The target is a bacterial DUF551 domain-containing protein.

Its sequence is: MKIEIEQIIIDHFDRKLSLGEAVTKILRLCNVSGWVAYDCNKPGTRPKAYGKYFVCRKDGKIHWETWNGSGWAYNEKVITHWQEVEPPSH

The starting nanobody, numbered sequentially along the chain like the target, is: QVQLVESGGGSVQAGGSLRLSCAASGSDFVLQIVGWFRQAPGKEREGVAALLVGYGRTYYADSVKGRFTVSLDNAKNTVYLQMNSLKPEDTALYYCAALVLPISGSSSSKYEFYWGQGTQVTVSA

Backbone model:
């Protein structure tokens, strides 16, 4: 996702994509998977099982983090969203 | 649900500097990509600078590299464009734009894209 977004931005600056085309491509790419907005006080917004999830933080960072069954392992206070995604393929 | 408001535009002589600000407000959200665009009279709107927020990665149009710097104060949700060594060809209406992820209580959040209303920059010879 990051590499693809970077290429769209570069293509716009190189005048290979119009502004409208670049915005449309980025929105389409970013919205392939849905994010769940996490609220620790709303059980329906928590992951259902122990495991690793893709998370988004208040500062815009996106990374893997472990849900331990009741909370996030490292960044509990700043995680805003999570999603189930397939593990990285080799 | 997100409003972007630019400020800091004005008139300067060539060689001068200006700092544009873009304050993002509204419902709770996460900034993901922010950018500055400009439209000169008789031209199409073009990209000036972009920032991938979580990575800190920046991109610039060739015409502004080394002179302009995009930055973000995440705590204030405010995007900046520092413009140095201004030239008459930098005269344009400057817009900020943002790709955001809304913080909602729903099981699915979708990215949204917002534009500001613009701030005028005029550079005299």
């Amino acid at each position: 996702m990051k590499i693809e977004i970077e290429q769209i931005i570069i293509d716009h600056f190189d005048r290979k994509l119009s502004l409208g085309e670049a915005v449309t491509k980025i929105l389409r790419l970013c919205n392939v998977s849905g994010w769940v907005a996490y609220d620790c006080n709303k059980p329906g917004t928590r992951p259902k099982a122990y495991g690793k999830y893709f998370v988004c933080r208040k500062d815009g960072k996106i990374h893997w983090e472990t849900w331990n069954g009741s909370g996030w392992a490292y960044n509990e206070k700043v995680i805003t969203h999570w999603q189930e995604v397939e593990p990285p393929s080799h | 649900q997100v409003q972007l408001v630019e400020s800091g535009g004005g008139s300067v002589q060539a060689g001068g500097s200006l700092r544009l600000s873009c304050a993002a407000s509204g419902s709770d959200f996460v900034l993901q990509i922010v950018g500055w665009f400009r439209q000169a009279p008789g031209k199409e709107r073009e990209g000036v600078a972009a920032l991938l927020v979580g990575y800190g990665r920046t991109y610039y149009a060739d015409s502004v590299k080394g002179r302009f710097t995009v930055s973000l104060d995440n705590a204030k949700n405010t995007v900046y464009l520092q413009m140095n060594s201004l030239k008459p060809e930098d005269t344009a209406l400057y817009y900020c734009a943002a790709l955001v992820l809304p913080i909602s209580g729903s099981s699915s959040s979708k990215y949204e894209f917002y534009w500001g209303q613009g701030t005028q920059v005029t550079v005299s010879a």

All structures and binding effects here are computed predictions, not measurements.

We begin with V30M+L52I+G54L+P102L in the nanobody. V30 in CDR1 rests on target K58 and T80. In CDR2, L52 meets target I5 and G54 skims D59 to K61, while the backbone of P102 in CDR3 hydrogen-bonds to target H81. Predicted affinity falls. No reliable pose emerges, and we cannot tell which substitution is responsible.

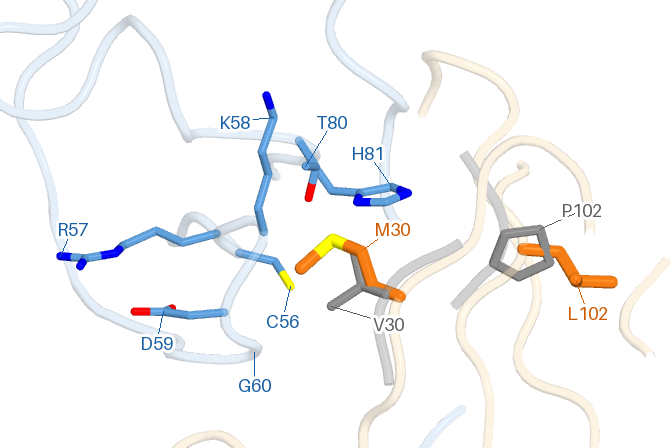
V30M and P102L on the parent's pose near target K58, T80 and H81, with old side chains gray, new ones orange and target residues blue, as in all close-ups. The close-ups each come from a single predicted structure, whose polar contacts are dashed; only those that persist from model to model count as bonds in the text.

Next comes L31F+G54H+S104W+Y111Q. L31, G54 and S104 only graze the target, but Y111 in CDR3 lies against target C30 and W35 and hydrogen-bonds to W35 and N31. The design is computed to be unfavorable. H54 gains contact with target K2, K61 and I62, F31 and W104 add little, and Q111 keeps only C30. Losing the ring may be costly, though this design does not isolate it.

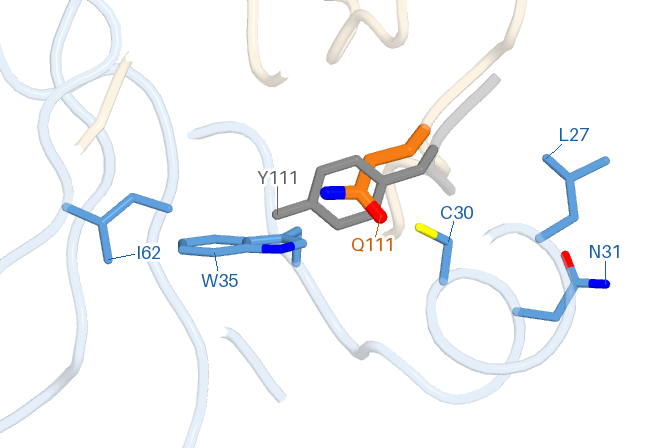
Y111Q beside target C30, N31 and W35.

Now take R57Y+L99F+L101F+F113K. R57 in CDR2 forms a salt bridge with target E6. The other three, in CDR3, make largely hydrophobic contacts: L99 with target L27, L101 with W35, C56 and H81, and F113 with V23 and L27. Predicted affinity falls sharply, and the binding mode becomes uncertain. Crowding by the new rings and a charge on a greasy surface are both plausible causes.

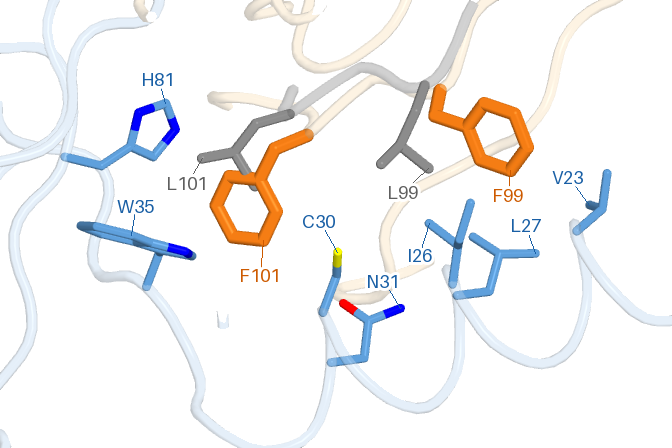
L101F and L99F on the parent's pose, near target L27, W35 and H81.

V30A trims the valine that sits against target K58 and T80. This is computed to be unfavorable, with no dependable pose. Valine's two extra methyl groups probably supply packing that alanine cannot.

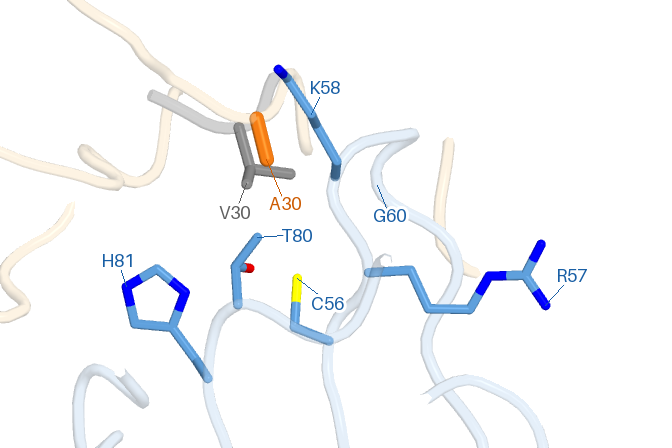
V30A near target K58 and T80.

S104D puts an acid in CDR3, where the serine just brushes target A37. Predicted affinity rises, and this design becomes the parent sequence. The aspartate hardly contacts the target either, but nanobody S106 gains a backbone hydrogen bond with A37. The effect may therefore be indirect, through the shape of the loop.

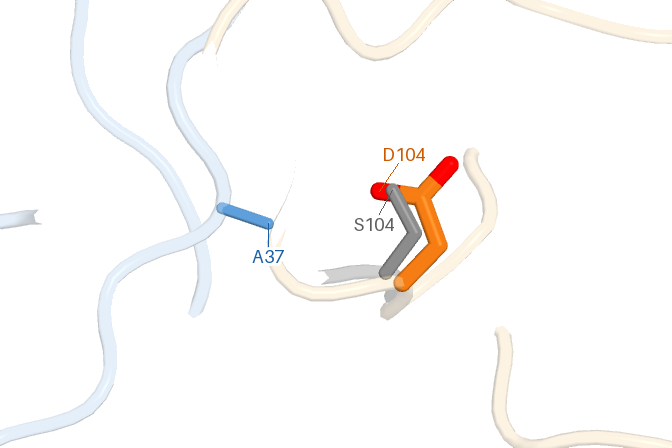
S104D beside target A37.

On that background we try Q32L+Y59V+L99E+P102Y. Q32 in CDR1 hydrogen-bonds to the backbone of target G60, and Y59 in CDR2 covers target I9, I10 and F13. L99 and P102 meet target L27 and H81. The result is computed to be strongly unfavorable, and the complex cannot be placed with confidence. Shrinking Y59 and putting a charge against a leucine are suspects, but neither is tested alone.

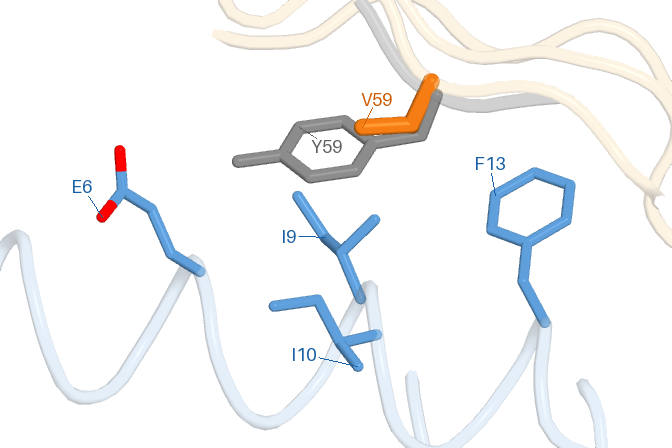
Y59V on the parent's pose, facing target E6, I9, I10 and F13.

Y55K replaces a CDR2 tyrosine that leans on target K2. Predicted affinity falls a long way, leaving no trustworthy pose. An aromatic ring can lie along the carbon chain of a lysine; a second lysine likely gives up that packing and brings like charges together.

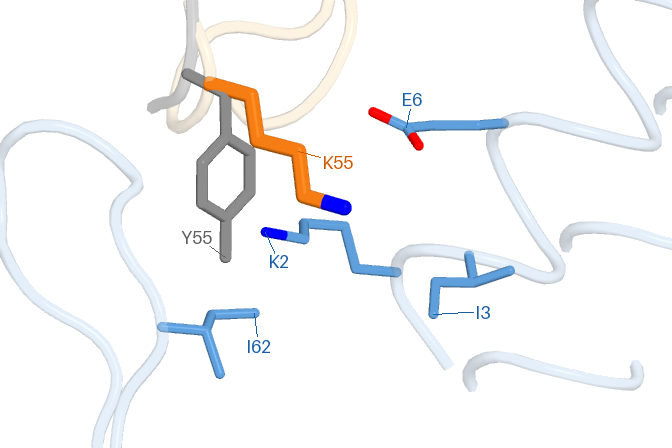
Y55K on the parent's pose, near target K2, E6 and I62.

In CDR3, I103H changes an isoleucine in contact with target T80. This is computed to be highly unfavorable, and no clear pose is found. A flat, polar imidazole is presumably a poor stand-in for a branched hydrocarbon here.

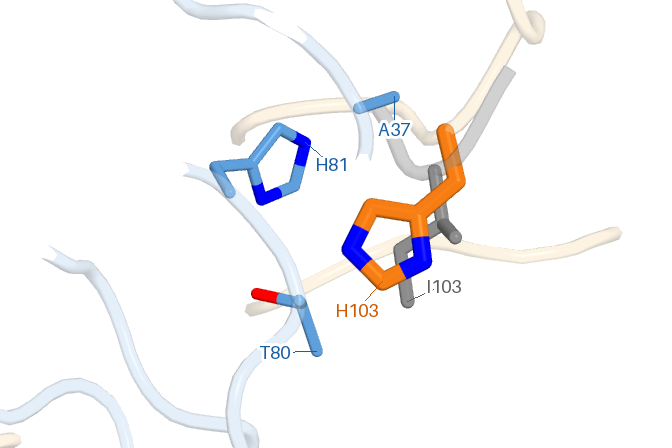
I103H on the parent's pose, near target T80 and H81.

Y111H alters the tyrosine that touches target C30, N31 and W35 and hydrogen-bonds to the latter two. Predicted affinity falls steeply. Without a reliable pose we can only infer that a smaller, more polar ring suits these largely nonpolar surroundings badly.

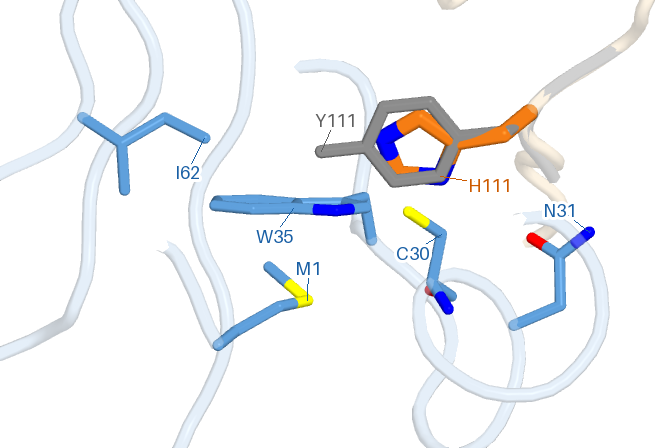
Y111H on the parent's pose, among target C30, N31, W35 and I62.

Y55N returns to the tyrosine beside target K2, this time with a neutral amide. The substitution is computed to be very unfavorable, again without a settled pose. Since asparagine carries no charge, repulsion cannot be the whole story at this position, and the missing ring is the likelier common cause.

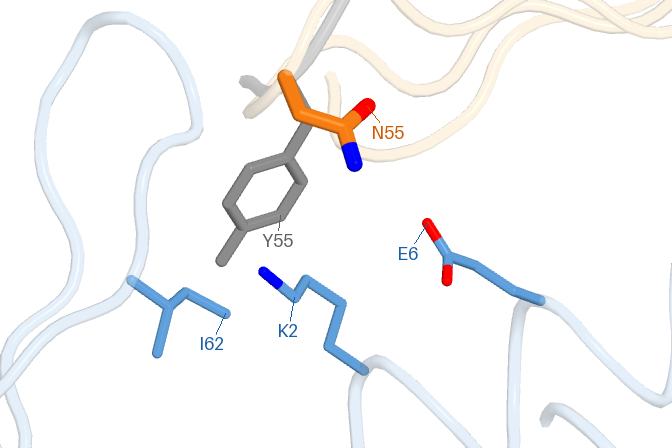
Y55N on the parent's pose, near target K2, E6 and I62.

Consider Y55W+G105F+S106R+S107Q. Besides the tyrosine on target K2, this changes three small CDR3 residues: G105 and S107 lightly touch the target around W35 to A37, and S106 makes the backbone bond with A37. Predicted affinity falls. W55 keeps the K2 contact, and F105 reaches target A37, Y38 and D39. However, R106 and Q107 make no lasting contact, and nanobody K110 and Y111 each lose a hydrogen bond. The bulkier loop may sit less well against the target's strand.

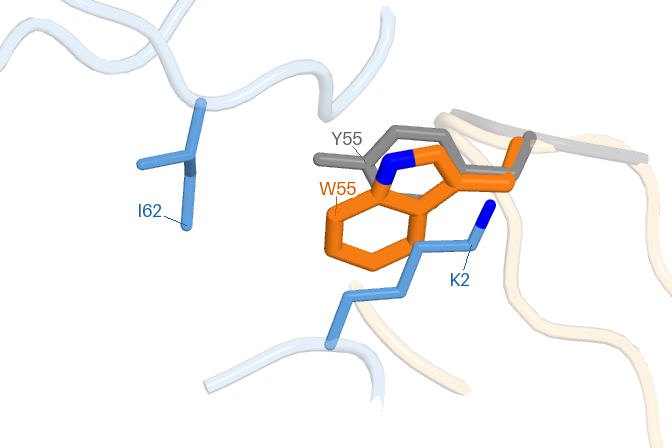
Y55W beside target K2 and I62.

Y111F removes just the hydroxyl from the tyrosine that packs against target C30, N31 and W35 and hydrogen-bonds to W35. Predicted affinity rises substantially, and we have a new parent sequence. The W35 hydrogen bond goes, as does one from nanobody K110 to target N31. Yet F111 holds C30, W35 and its backbone bond to N31, and now reaches target I62. Nanobody Q32 also meets I62, and G54 gains backbone bonds with target D59 and K61. Together with the histidine result, this suggests a pocket that values a nonpolar ring above a side-chain hydrogen bond.

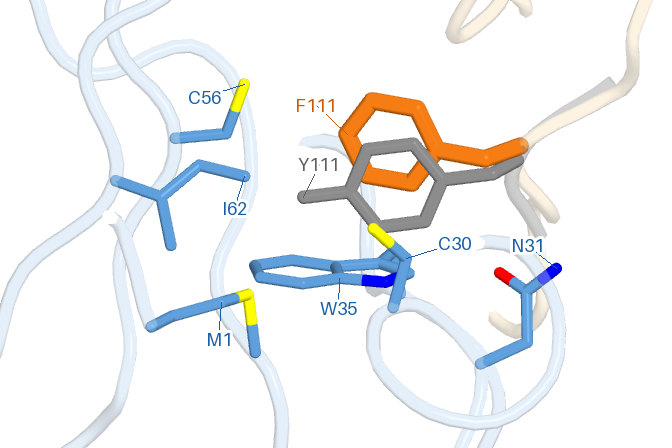
Y111F among target C30, W35, C56 and I62.

L101F+I103T+S109Y+F111W changes CDR3 in four places. L101, S109 and F111 all contact target W35, and I103 lies on target T80 and H81. The design is computed to be strongly unfavorable, and its pose is unresolved. Three larger side chains may overfill the space around W35, though the loss of the isoleucine could matter too.

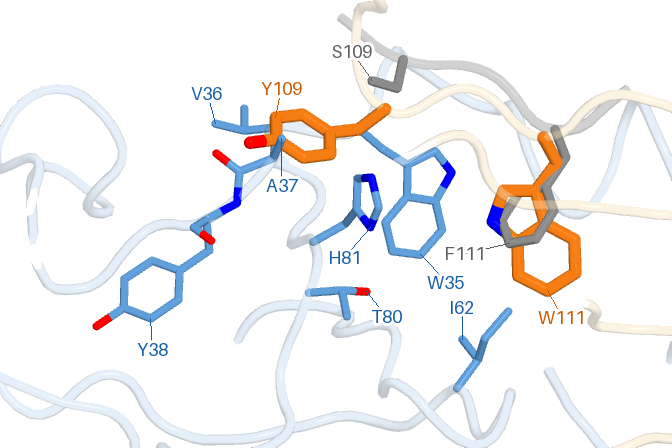
F111W and S109Y on the parent's pose, near target W35, A37 and I62.

S107G strips the side chain from a CDR3 serine that skims target W35 and V36. Predicted affinity falls. G107 takes over the backbone bond with target A37 from S106, and L99 gains target I26, but S108 loses its backbone bond with W35 and S109 its packing there. Glycine's flexibility probably lets the loop slip along the strand.

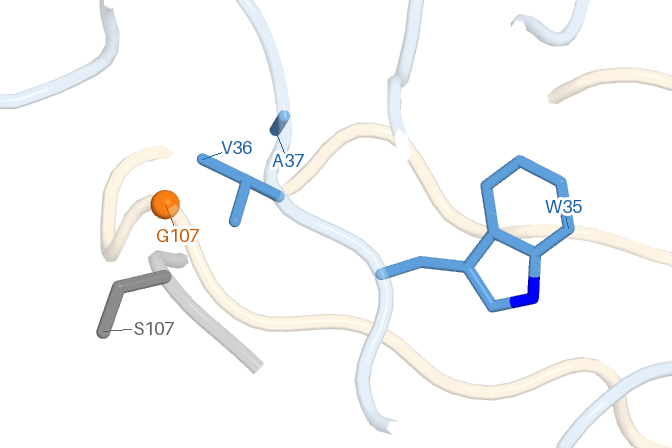
S107G beside target W35, V36 and A37.

Now we try Q32L+R57N+E112S+F113L. Q32 touches target I62 and bonds to the G60 backbone, and R57 pairs with target E6. In CDR3, E112 grazes target L27, while F113 spans V23, I26 and L27. The combination is computed to be favorable and is carried forward as the parent sequence. L32 keeps I62 without the hydrogen bond, N57 hydrogen-bonds to E6, and S112 remains peripheral. L113 holds only V23, while nanobody L99 picks up I26 and L27. A few contacts elsewhere go, including that of nanobody V30 with target K58. Better hydrophobic packing may explain the gain, but no single substitution can be credited.

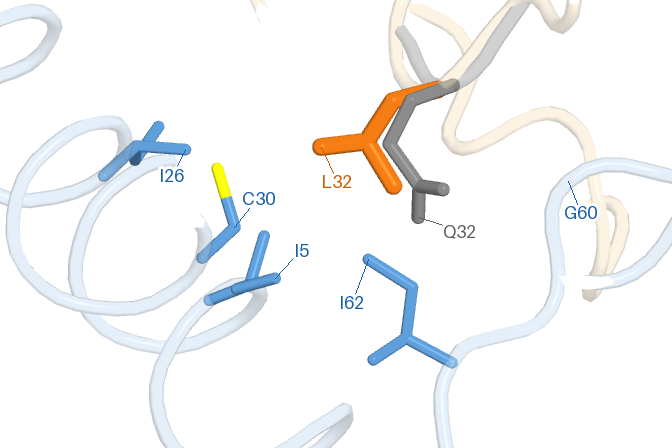
Q32L near target I5, I26, G60 and I62.

S109F enlarges a CDR3 serine that hydrogen-bonds to the backbone of target W35 through both its main chain and its side chain. Predicted affinity falls markedly. F109 keeps the main-chain bond and touches target A37, but the hydroxyl's bond is gone, and so is the one between nanobody S106 and A37. A small polar residue seems to help hold the loop against this strand.

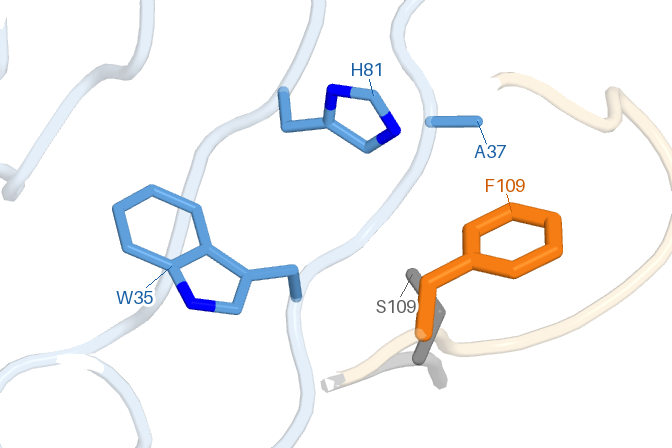
S109F near target W35, A37 and H81.

The best design overall carries Q32L+R57N+S104D+Y111F+E112S+F113L. It has a confidently modelled interface and a predicted affinity far above that of the starting nanobody.

Its sequence is: QVQLVESGGGSVQAGGSLRLSCAASGSDFVLLIVGWFRQAPGKEREGVAALLVGYGNTYYADSVKGRFTVSLDNAKNTVYLQMNSLKPEDTALYYCAALVLPIDGSSSSKFSLYWGQGTQVTVSA

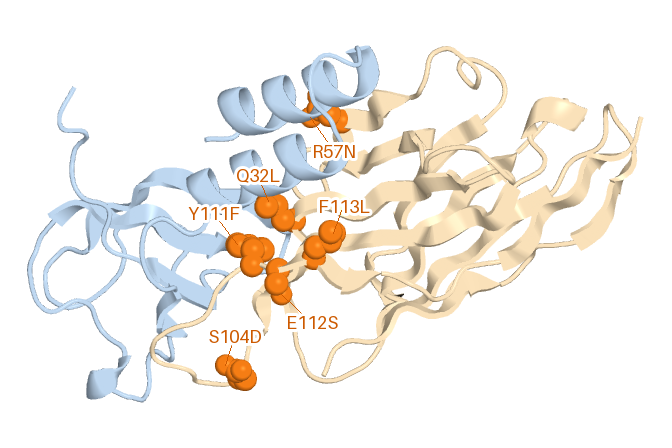
The final complex, with the target pale blue, the nanobody pale orange and the changed side chains as orange spheres.

So what does this target want? The predictions favor a nonpolar phenyl ring at nanobody position 111, among target C30, W35, C56 and I62. They favor an aromatic residue at 55 against target K2, and branched hydrocarbons at 30 and 103 around target T80. Along the target's W35 to A37 strand, they favor small serines that leave the backbones free to pair, with an aspartate nearby at 104.

The best model also places nanobody Y59 on target I9, I10 and F13, L99 on I26 and L27, and L101 on W35, C56 and H81, although these positions are only ever changed alongside others. The same caution applies to leucine at 32 and 113 and to asparagine at 57, which shows that the salt bridge to target E6 can be given up in that setting. The predictions argue against polar replacements at 55, 103 and 111, alanine at 30, glycine at 107 and bulk at 109.